# Engineering a Minibinder Against an SCP Domain-Containing Protein

The target is a eukaryotic SCP domain-containing protein, and the sequence used here may be one domain of it. The binder is a minibinder, a single chain of 84 residues.

Target: MASTGKFHHRVNKSYGENLYAGSDSDKAVKTWYNEKNKYDYSRPGFSSATGHFTQLVWKSSKKIGIGMASSSGMTYVVANFYPAGNYISQFEENVS

Starting design: SREEIIREIKETIREAKKVIEELERKFKGKGPSEDDLLKALKRSVKSKEEDLEEVENMSEEEMEVLLERARWYLRFLRLIYKNQ

Predicted starting complex, target first:
Amino acid sequence: MASTGKFHHRVNKSYGENLYAGSDSDKAVKTWYNEKNKYDYSRPGFSSATGHFTQLVWKSSKKIGIGMASSSGMTYVVANFYPAGNYISQFEENVS
Amino acid sequence: SREEIIREIKETIREAKKVIEELERKFKGKGPSEDDLLKALKRSVKSKEEDLEEVENMSEEEMEVLLERARWYLRFLRLIYKNQ
Repeated sequence: MASTGKFHHRVNKSYGENLYAGSDSDKAVKTWYNEKNKYDYSRPGFSSATGHFTQLVWKSSKKIGIGMASSSGMTYVVANFYPAGNYISQFEENVS
Repeated sequence: SREEIIREIKETIREAKKVIEELERKFKGKGPSEDDLLKALKRSVKSKEEDLEEVENMSEEEMEVLLERARWYLRFLRLIYKNQ
């Protein structure tokens, strides 16, 4: 079935994001990547349990911006990815 | 329904913008780390607004994913605010 005017053709100007709150910012990327252990490559797709991993490795995302700050023993990290990943129809080609 | 999901997305984004405004006031003059975090947070909410502009072309599954991500984002903002 052919689709036209689809979401991914018009939207690759948005940012994706990964969020982390924890005691040690050095663990943010490891925490996101470890979601790989839950990803089922035989059934590519989005899940809240794996969405940080799939965004982290999303082949079409070419830029990353990071903001982080600490307060009261907690560190907050936001990573923005451009163009955004995690588009429902694009997982197989972007996540390997 | 699609209408209900769209309304929930809009409300969640509106609430997120309110929290960002409060964080901006609390972080005023704090330093470059807080400035960088605010920039990233603002970029994220703007991106969600842009996604919402395309919502009429989304399936219900795609809209539910957008809503889930927006709710996660709002919880993250509220956690930051609570710990200031």

## The site and the starting interface

All structures and binding effects described here are calculated from models, and no experiment has yet tested them.

The target's site is a strand-rich surface edged by loops. Its strands supply a nonpolar patch (Leu19, Tyr20, Met68, Ala69, Tyr76, Val78) beside two polar residues, Glu17 and Asn80. Loops add Tyr15, Ser14, Phe46, Ser48 and Ile88.

The binder meets this surface with its second and third helices. On helix 2, Leu37, Ala40 and Leu41 cover the nonpolar strands, while Ser44, Lys48 and Asp51 reach Glu17, Asn80 and Ser14. On helix 3, Phe76 sits among Leu19, Tyr20, Tyr76 and Val78, with Tyr73 on Leu19 and Asn83 near Ser71 and Tyr76. This is the first working design. Each mutant below is compared with the working design of its moment.

## S44N + E54Y

This mutant, with two substitutions on helix 2, is predicted to diminish binding. In the working design, Ser44 hydrogen-bonds to the target's Glu17 and Asn80, and Glu54 lies against its Arg10. Asn44 keeps the bond to Asn80 but only packs against Glu17, and Tyr54 still rests on Arg10. The binder's Arg69 gains a salt bridge with Glu17. The larger Asn44 may fit less well, but the pair cannot be separated. The working design is unchanged.

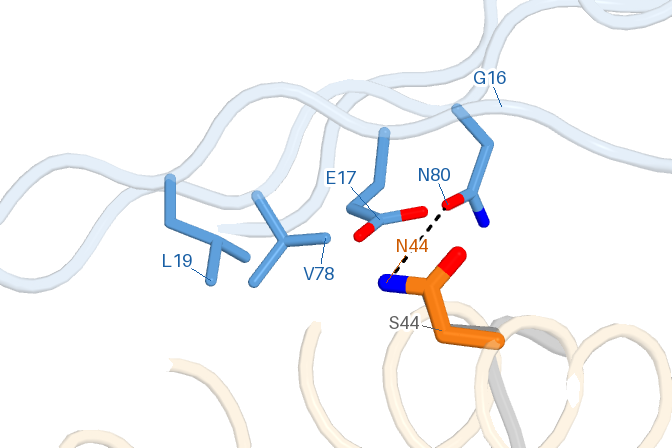
S44N beside the target's Glu17, Leu19 and Asn80, with the old side chain in gray, the new one in orange and the target's residues in blue. These views use one predicted model apiece and draw its polar contacts as dashes; only those that persist from model to model count as bonds in the text.

## S33G + L37Y

Together these substitutions near the start of helix 2 are predicted to diminish binding greatly. Ser33 packs against the target's Ala69, and Leu37 covers Met68, Ala69 and Val78. For the mutant, the model reaches no dependable placement, so its new contacts cannot be read. Tyrosine is bulkier and more polar than leucine, which may suit this nonpolar patch poorly. The working design keeps Ser33 and Leu37.

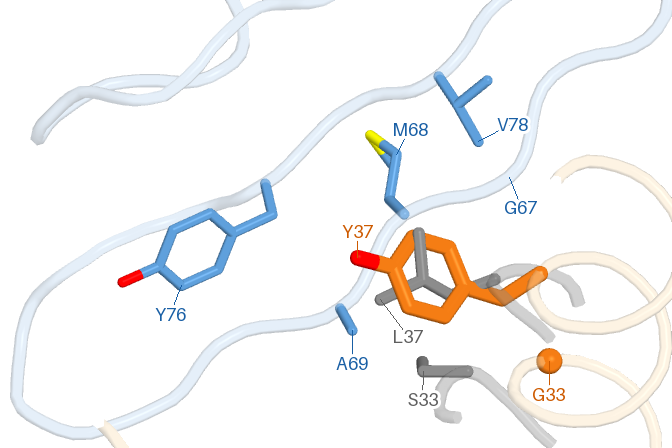
S33G and L37Y near the target's Met68, Ala69 and Val78.

## L37A + E68D

Binding is predicted to diminish when Leu37 on helix 2 and Glu68 on helix 3 are both shortened. Ala37 touches the target's Gly67 and Met68 but loses Ala69 and Val78. Asp68 no longer makes the hydrogen bond to Ser48 that Glu68 made. Nearby, Phe27 moves onto Ala69, while Ser33 exchanges its packing there for a hydrogen bond to the backbone of Met68. Two shorter side chains probably leave contacts unmade. Neither substitution is kept.

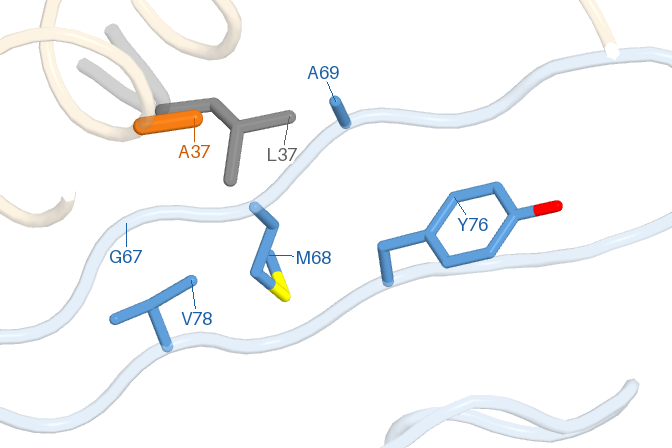
L37A facing the target's Gly67, Met68, Ala69 and Val78.

## K48M + E54Q

On helix 2, this mutant exchanges two charged residues for neutral ones, and it is predicted to diminish binding. Lys48 forms a salt bridge with the target's Glu17, whereas Met48 makes only slight contact there. Gln54 loses the hold that Glu54 had on Arg10. Arg69 on helix 3 now pairs with Glu17 and bonds to the backbone of Tyr15, apparently without making up the difference. Losing two opposite-charge pairings is a likely cause. Lys48 and Glu54 stay.

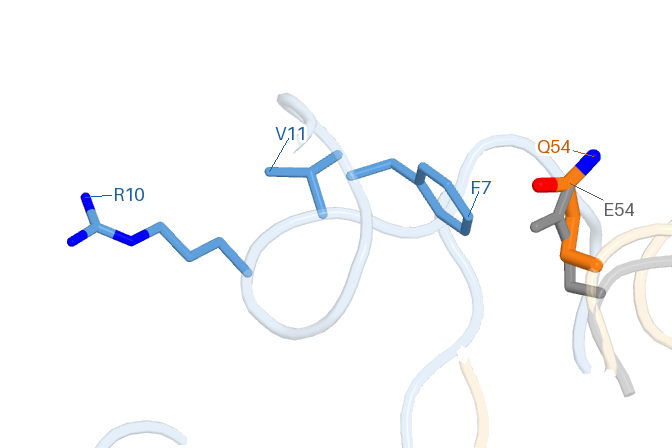
E54Q close to the target's Phe7, Arg10 and Val11.

## E50L + E54Y

This helix 2 mutant is predicted to diminish binding greatly. Glu50 only grazes the target's Lys13 and Ser14, and Glu54 packs against Arg10. No reliable arrangement emerges for the mutant, so what Leu50 and Tyr54 would touch is unknown. Both substitutions remove negative charge facing a basic stretch of the target, which may contribute. The working design is retained.

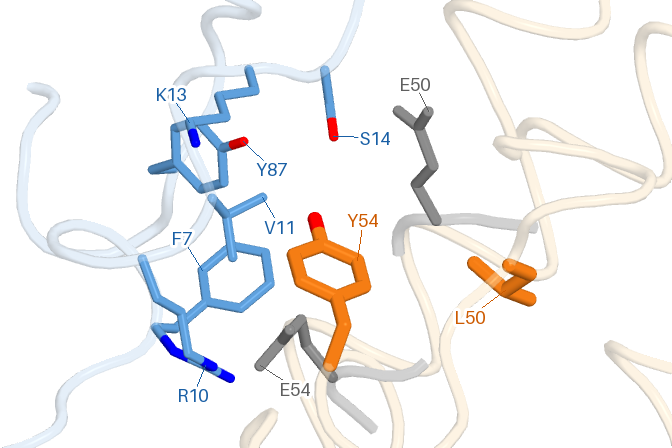
E50L and E54Y laid onto the earlier design's pose, near the target's Arg10, Lys13 and Ser14.

## K48L + Q84E

With leucine in the middle of helix 2 and glutamate at the chain's last residue, binding is predicted to diminish greatly. Lys48 holds the target's Glu17 through a salt bridge, and Gln84 brushes Ser71. The mutant's docking is too uncertain to show replacement contacts. Leucine cannot pair with Glu17's charge, a plausible reason, though Q84E may share in the loss. Lys48 and Gln84 remain.

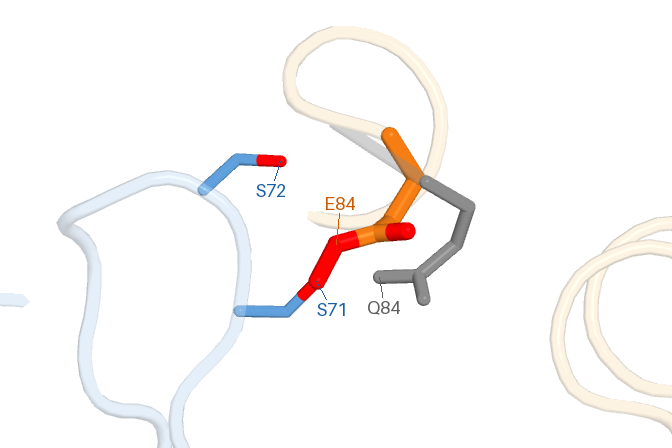
Q84E next to the target's Ser71 and Ser72.

## Y73K

This single substitution on helix 3 is predicted to diminish binding. Tyr73 packs on the target's Leu19; Lys73 instead forms a salt bridge with Glu17, and neighboring Phe76 gains contact with Ala21. The new charge pairing is sensible chemistry, but it probably does not repay the lost aromatic packing, particularly as Lys48 already pairs with Glu17. Tyr73 stays in the working design.

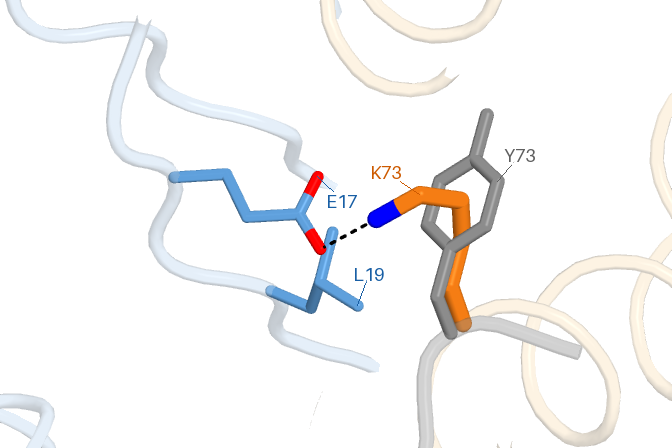
Y73K between the target's Glu17 and Leu19.

## R25K + F76L

This mutant, changed on helices 1 and 3, is predicted to diminish binding. Residue 25 has no steady contact with the target as either arginine or lysine. Phe76 lies against the target's Leu19, Tyr20, Tyr76 and Val78, while Leu76 keeps only Leu19. Glu62 gains packing on Phe7. Leucine's smaller, non-aromatic side chain likely covers too little of the patch. The working design keeps Arg25 and Phe76.

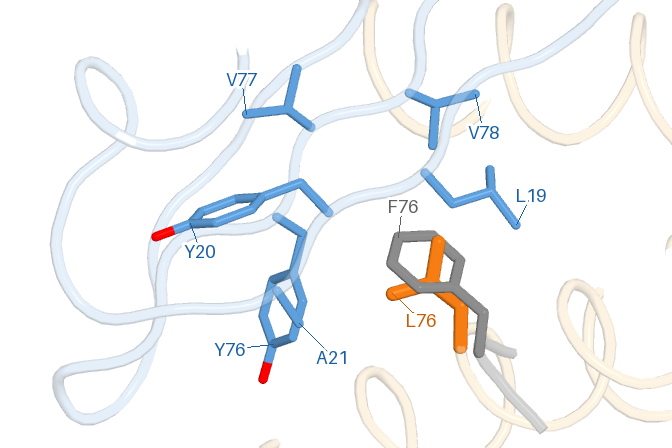
F76L among the target's Leu19, Tyr20, Tyr76 and Val78.

## D51E + I80L

Two conservative substitutions, one on each contacting helix, are together predicted to diminish binding. Asp51 hydrogen-bonds to the target's Ser14; Glu51 has the same charge but only skims Ser14 and Tyr87. Leu80 packs on Tyr76 just as Ile80 does. Elsewhere, Ser33 leaves Ala69 and Leu41 leaves Val78. The longer acid may fit poorly beside Ser14, though I80L cannot be excluded as a cause. Both original residues remain.

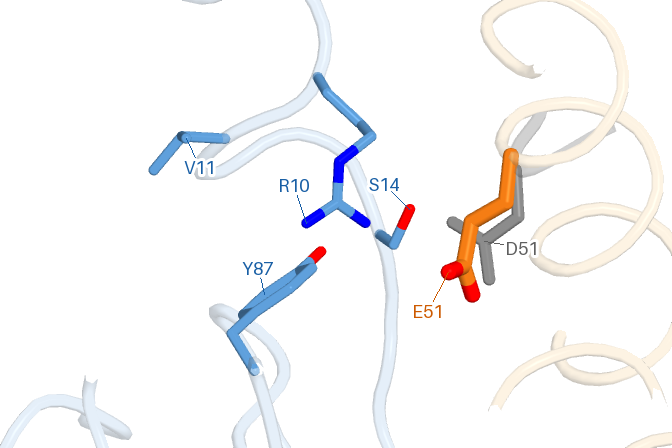
D51E beside the target's Arg10, Ser14 and Tyr87.

## N83F

Near the end of helix 3, this lone substitution is predicted to diminish binding greatly. Asn83 bonds to the target's Ser71 through its backbone and to Tyr76 through its side chain. Phe83 retains backbone bonding, now to Ser71 and Ser72, but loses the bond to Tyr76. Phenylalanine's side chain cannot hydrogen-bond in this way, which probably accounts for part of the drop. Asn83 is kept.

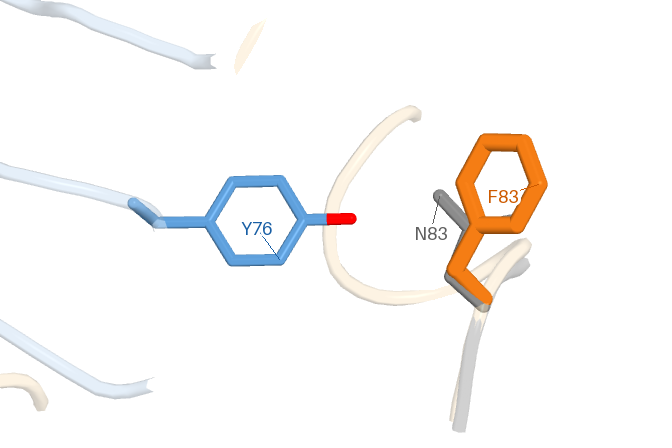
N83F facing the target's Tyr76.

## K48E + E61R

This mutant reverses charge on both contacting helices and is predicted to diminish binding greatly. Lys48 is salt-bridged to the target's Glu17, and Glu61 packs on Ile88. The model cannot place the mutant with confidence. Glu48 would set negative charge near Glu17's own, so repulsion is a reasonable inference; the share owed to Arg61 is unknown. The working design does not change.

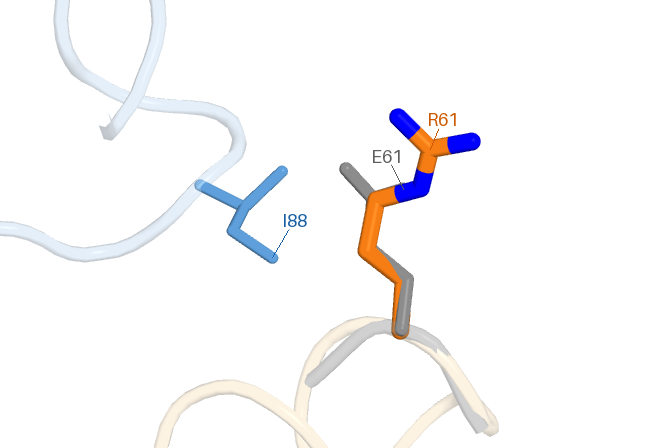
E61R laid onto the earlier design's pose, near the target's Ile88.

## E61W + F76W

Placing two tryptophans on helix 3 is predicted to diminish binding. Trp61 moves from the target's Ile88 to Phe46. Trp76 still packs on Leu19, Tyr76 and Val78, adds Val77, and bonds to the backbone of Tyr20. Meanwhile, Ser33 loses Ala69, and both Leu37 and Leu41 lose Val78. Tryptophan's extra bulk may gain local contacts at the expense of helix 2. Glu61 and Phe76 stay.

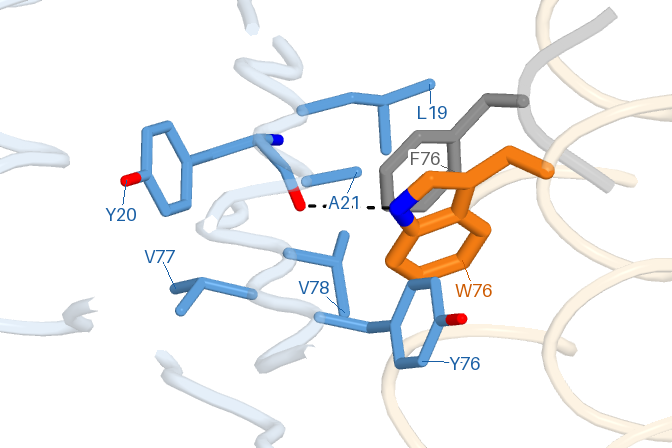
F76W surrounded by the target's Leu19, Tyr20, Tyr76, Val77 and Val78.

## E64R + F76I

This pair on helix 3 is predicted to diminish binding greatly. Glu64 has no steady contact with the target, whereas Phe76 packs on Leu19, Tyr20, Tyr76 and Val78. The mutant's pose is too doubtful to interpret. Isoleucine is smaller than phenylalanine and lacks its ring, so poorer coverage is likely, but E64R could also matter. Neither substitution is carried forward.

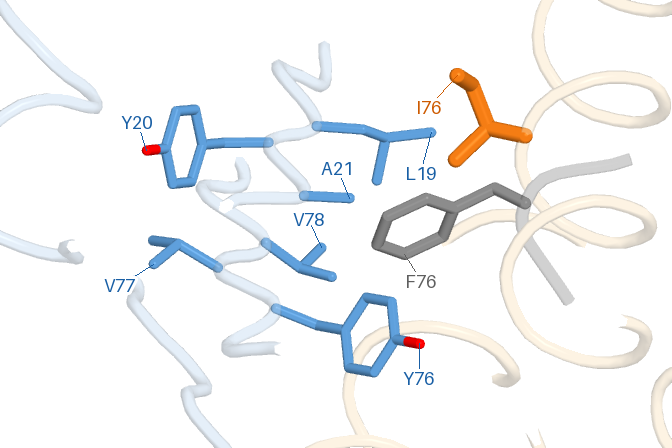
F76I near the target's Leu19, Tyr20, Tyr76 and Val78.

## N57K + E68V

This mutant, changed at the end of helix 2 and within helix 3, is predicted to boost binding. Residue 57 lacks steady contact both before and after. Glu68 gives up its hydrogen bond to the target's Ser48, and Val68 packs on Phe46 instead. Arg69 also gains a salt bridge with Glu17. Nonpolar valine probably suits aromatic Phe46, although N57K may contribute. Both substitutions enter the working design.

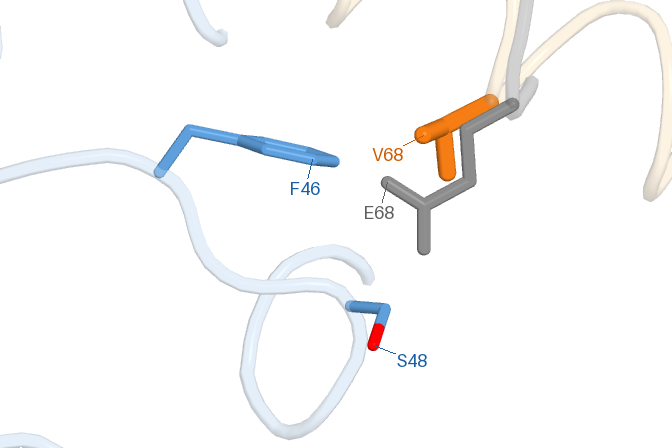
E68V beside the target's Phe46 and Ser48.

## S44A + V45L

These adjacent substitutions on helix 2 are together predicted to boost binding. Ser44 bonds to the target's Glu17 and Asn80; Ala44 merely packs on Glu17. Residue 45 has no steady contact as valine or leucine. Leu37 gains Tyr76, and Ala40's backbone now bonds to Asn80, while Tyr73 loses Leu19. These mixed changes do not clearly explain the gain or show which substitution supplies it. Both join the working design.

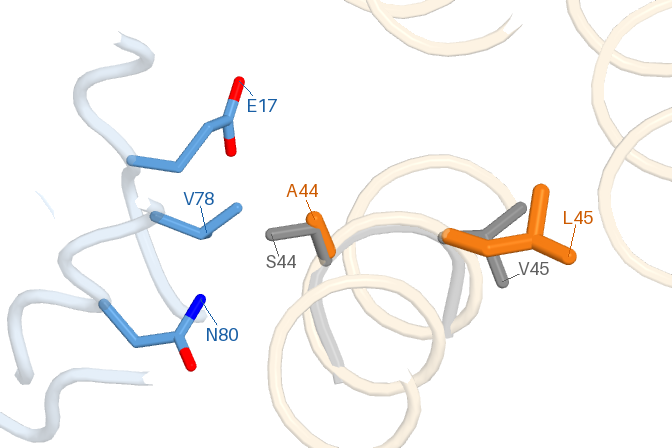
S44A and V45L near the target's Glu17, Val78 and Asn80.

## A40N + E54K

This helix 2 mutant is predicted to diminish binding greatly. Ala40 packs on the target's Val78 and bonds to Asn80 through its backbone. Asn40 keeps both contacts, packs on Asn80 as well, and adds side-chain bonds to the backbones of Ile66 and Val78. Residue 54 has no steady contact in either form. Ser47 gains Ser14, and Phe76 loses Ala21. The added contacts do not explain the drop; asparagine's size and polarity may be costly here. Ala40 and Glu54 remain.

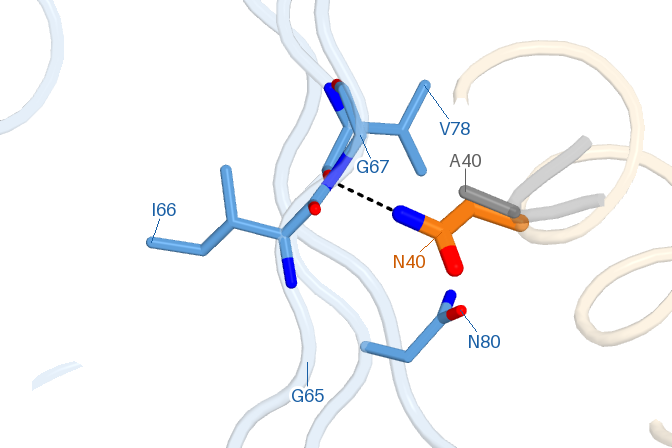
A40N close to the target's Ile66, Gly67, Val78 and Asn80.

## A40G

Trimming this helix 2 side chain to a single hydrogen is predicted to boost binding. Gly40 keeps its backbone bond to the target's Asn80 but gives up Ala40's packing on Val78. Leu41 and Phe76 also lose Val78, while Tyr73 regains Leu19. The contact list alone does not account for the gain; a tight space that favors the smallest residue is one possible reading. Gly40 joins the working design.

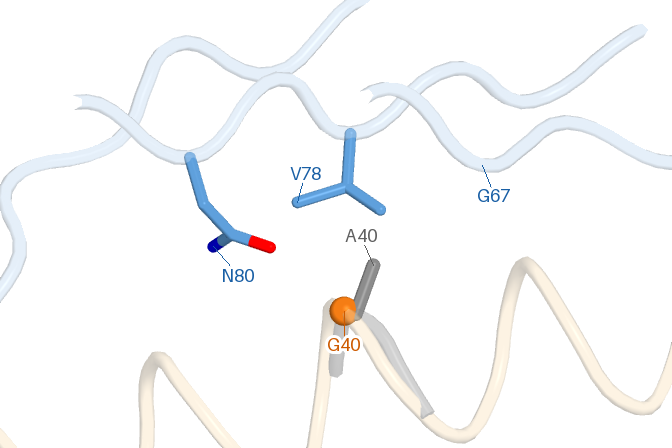
A40G facing the target's Gly67, Val78 and Asn80.

## L41Q + D51S

On helix 2, this mutant is predicted to diminish binding greatly. Leu41 now makes only light contact with the target's Val78, and Asp51 hydrogen-bonds to Ser14. No trustworthy pose shows what Gln41 and Ser51 do instead. Glutamine puts polarity near a nonpolar residue, and serine is shorter and uncharged, so either could plausibly hurt. Leu41 and Asp51 are kept.

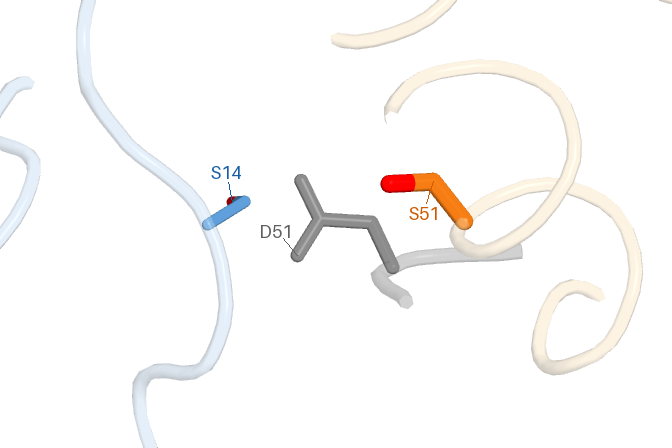
D51S next to the target's Ser14.

## D36Q + G40S

This pair on helix 2 is predicted to diminish binding. Asp36 barely meets the target's Gly67, while Gln36 packs on it. Ser40 keeps Gly40's backbone bond to Asn80, adds a side-chain bond to the backbone of Gly67, and packs on Val78. Leu41 and Phe76 return to Val78, but Tyr73 loses Leu19. More contacts do not bring a better prediction, perhaps because even a small polar side chain is unwelcome at position 40. Asp36 and Gly40 stay.

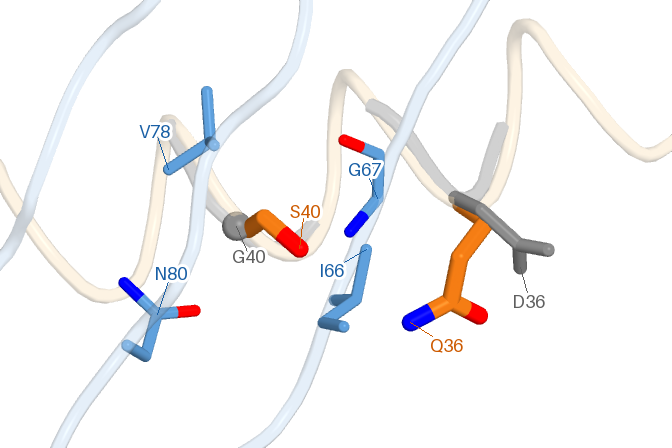
D36Q and G40S near the target's Ile66, Gly67, Val78 and Asn80.

## The final design

The last working design is the best overall. It carries N57K, E68V, S44A, V45L and A40G, and its predicted binding is far stronger than that of the starting design, with a confidently modeled interface.

Final design: SREEIIREIKETIREAKKVIEELERKFKGKGPSEDDLLKGLKRALKSKEEDLEEVEKMSEEEMEVLLVRARWYLRFLRLIYKNQ

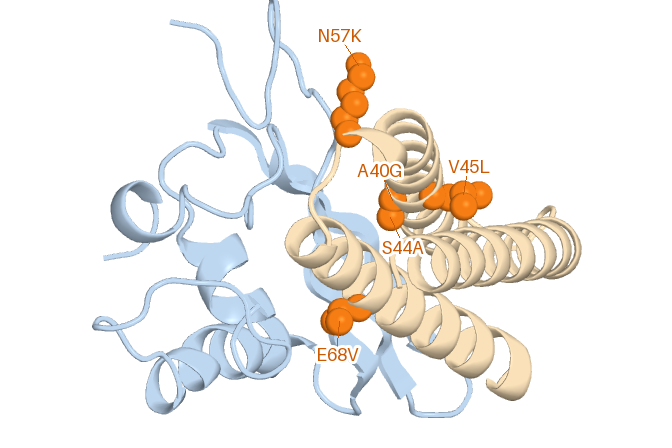
The whole final complex, with the target in pale blue, the binder in pale orange and the side chains that differ from the start as orange spheres.

## What this target wants from a binder

The predictions favor a nonpolar core framed by a few well-placed polar contacts. Leu37 and Phe76 anchor that core against the target's strands. Alanine and tyrosine at 37, and leucine, isoleucine and tryptophan at 76, all appear in weaker predicted mutants, though always with a partner substitution. Tyr73 gives clearer evidence: lysine alone lowers predicted binding, despite a new salt bridge.

Position 40 favors the smallest residue. Glycine alone improves the prediction, while asparagine and serine accompany losses even as they add contacts. At position 44, alanine appears in a better pair and asparagine in a worse one, which hints at a small side chain without proving it. Position 68 seems to favor a nonpolar residue facing Phe46, with N57K sharing any credit.

Among the polar contacts, position 48 appears to need positive charge opposite Glu17, since methionine, leucine and glutamate all occur in weaker pairs. Asp51 seems suited to Ser14, as neither glutamate nor serine replaces it successfully in the pairs tried. Asn83 should keep its side-chain bond to Tyr76, because phenylalanine alone sharply lowers the prediction.

The predictions therefore advise against bulk or added polarity at position 40, negative charge facing Glu17, and charge in place of aromatic packing on Leu19. They also caution against counting contacts as proof of improvement: several mutants gain them and are still predicted to bind less well.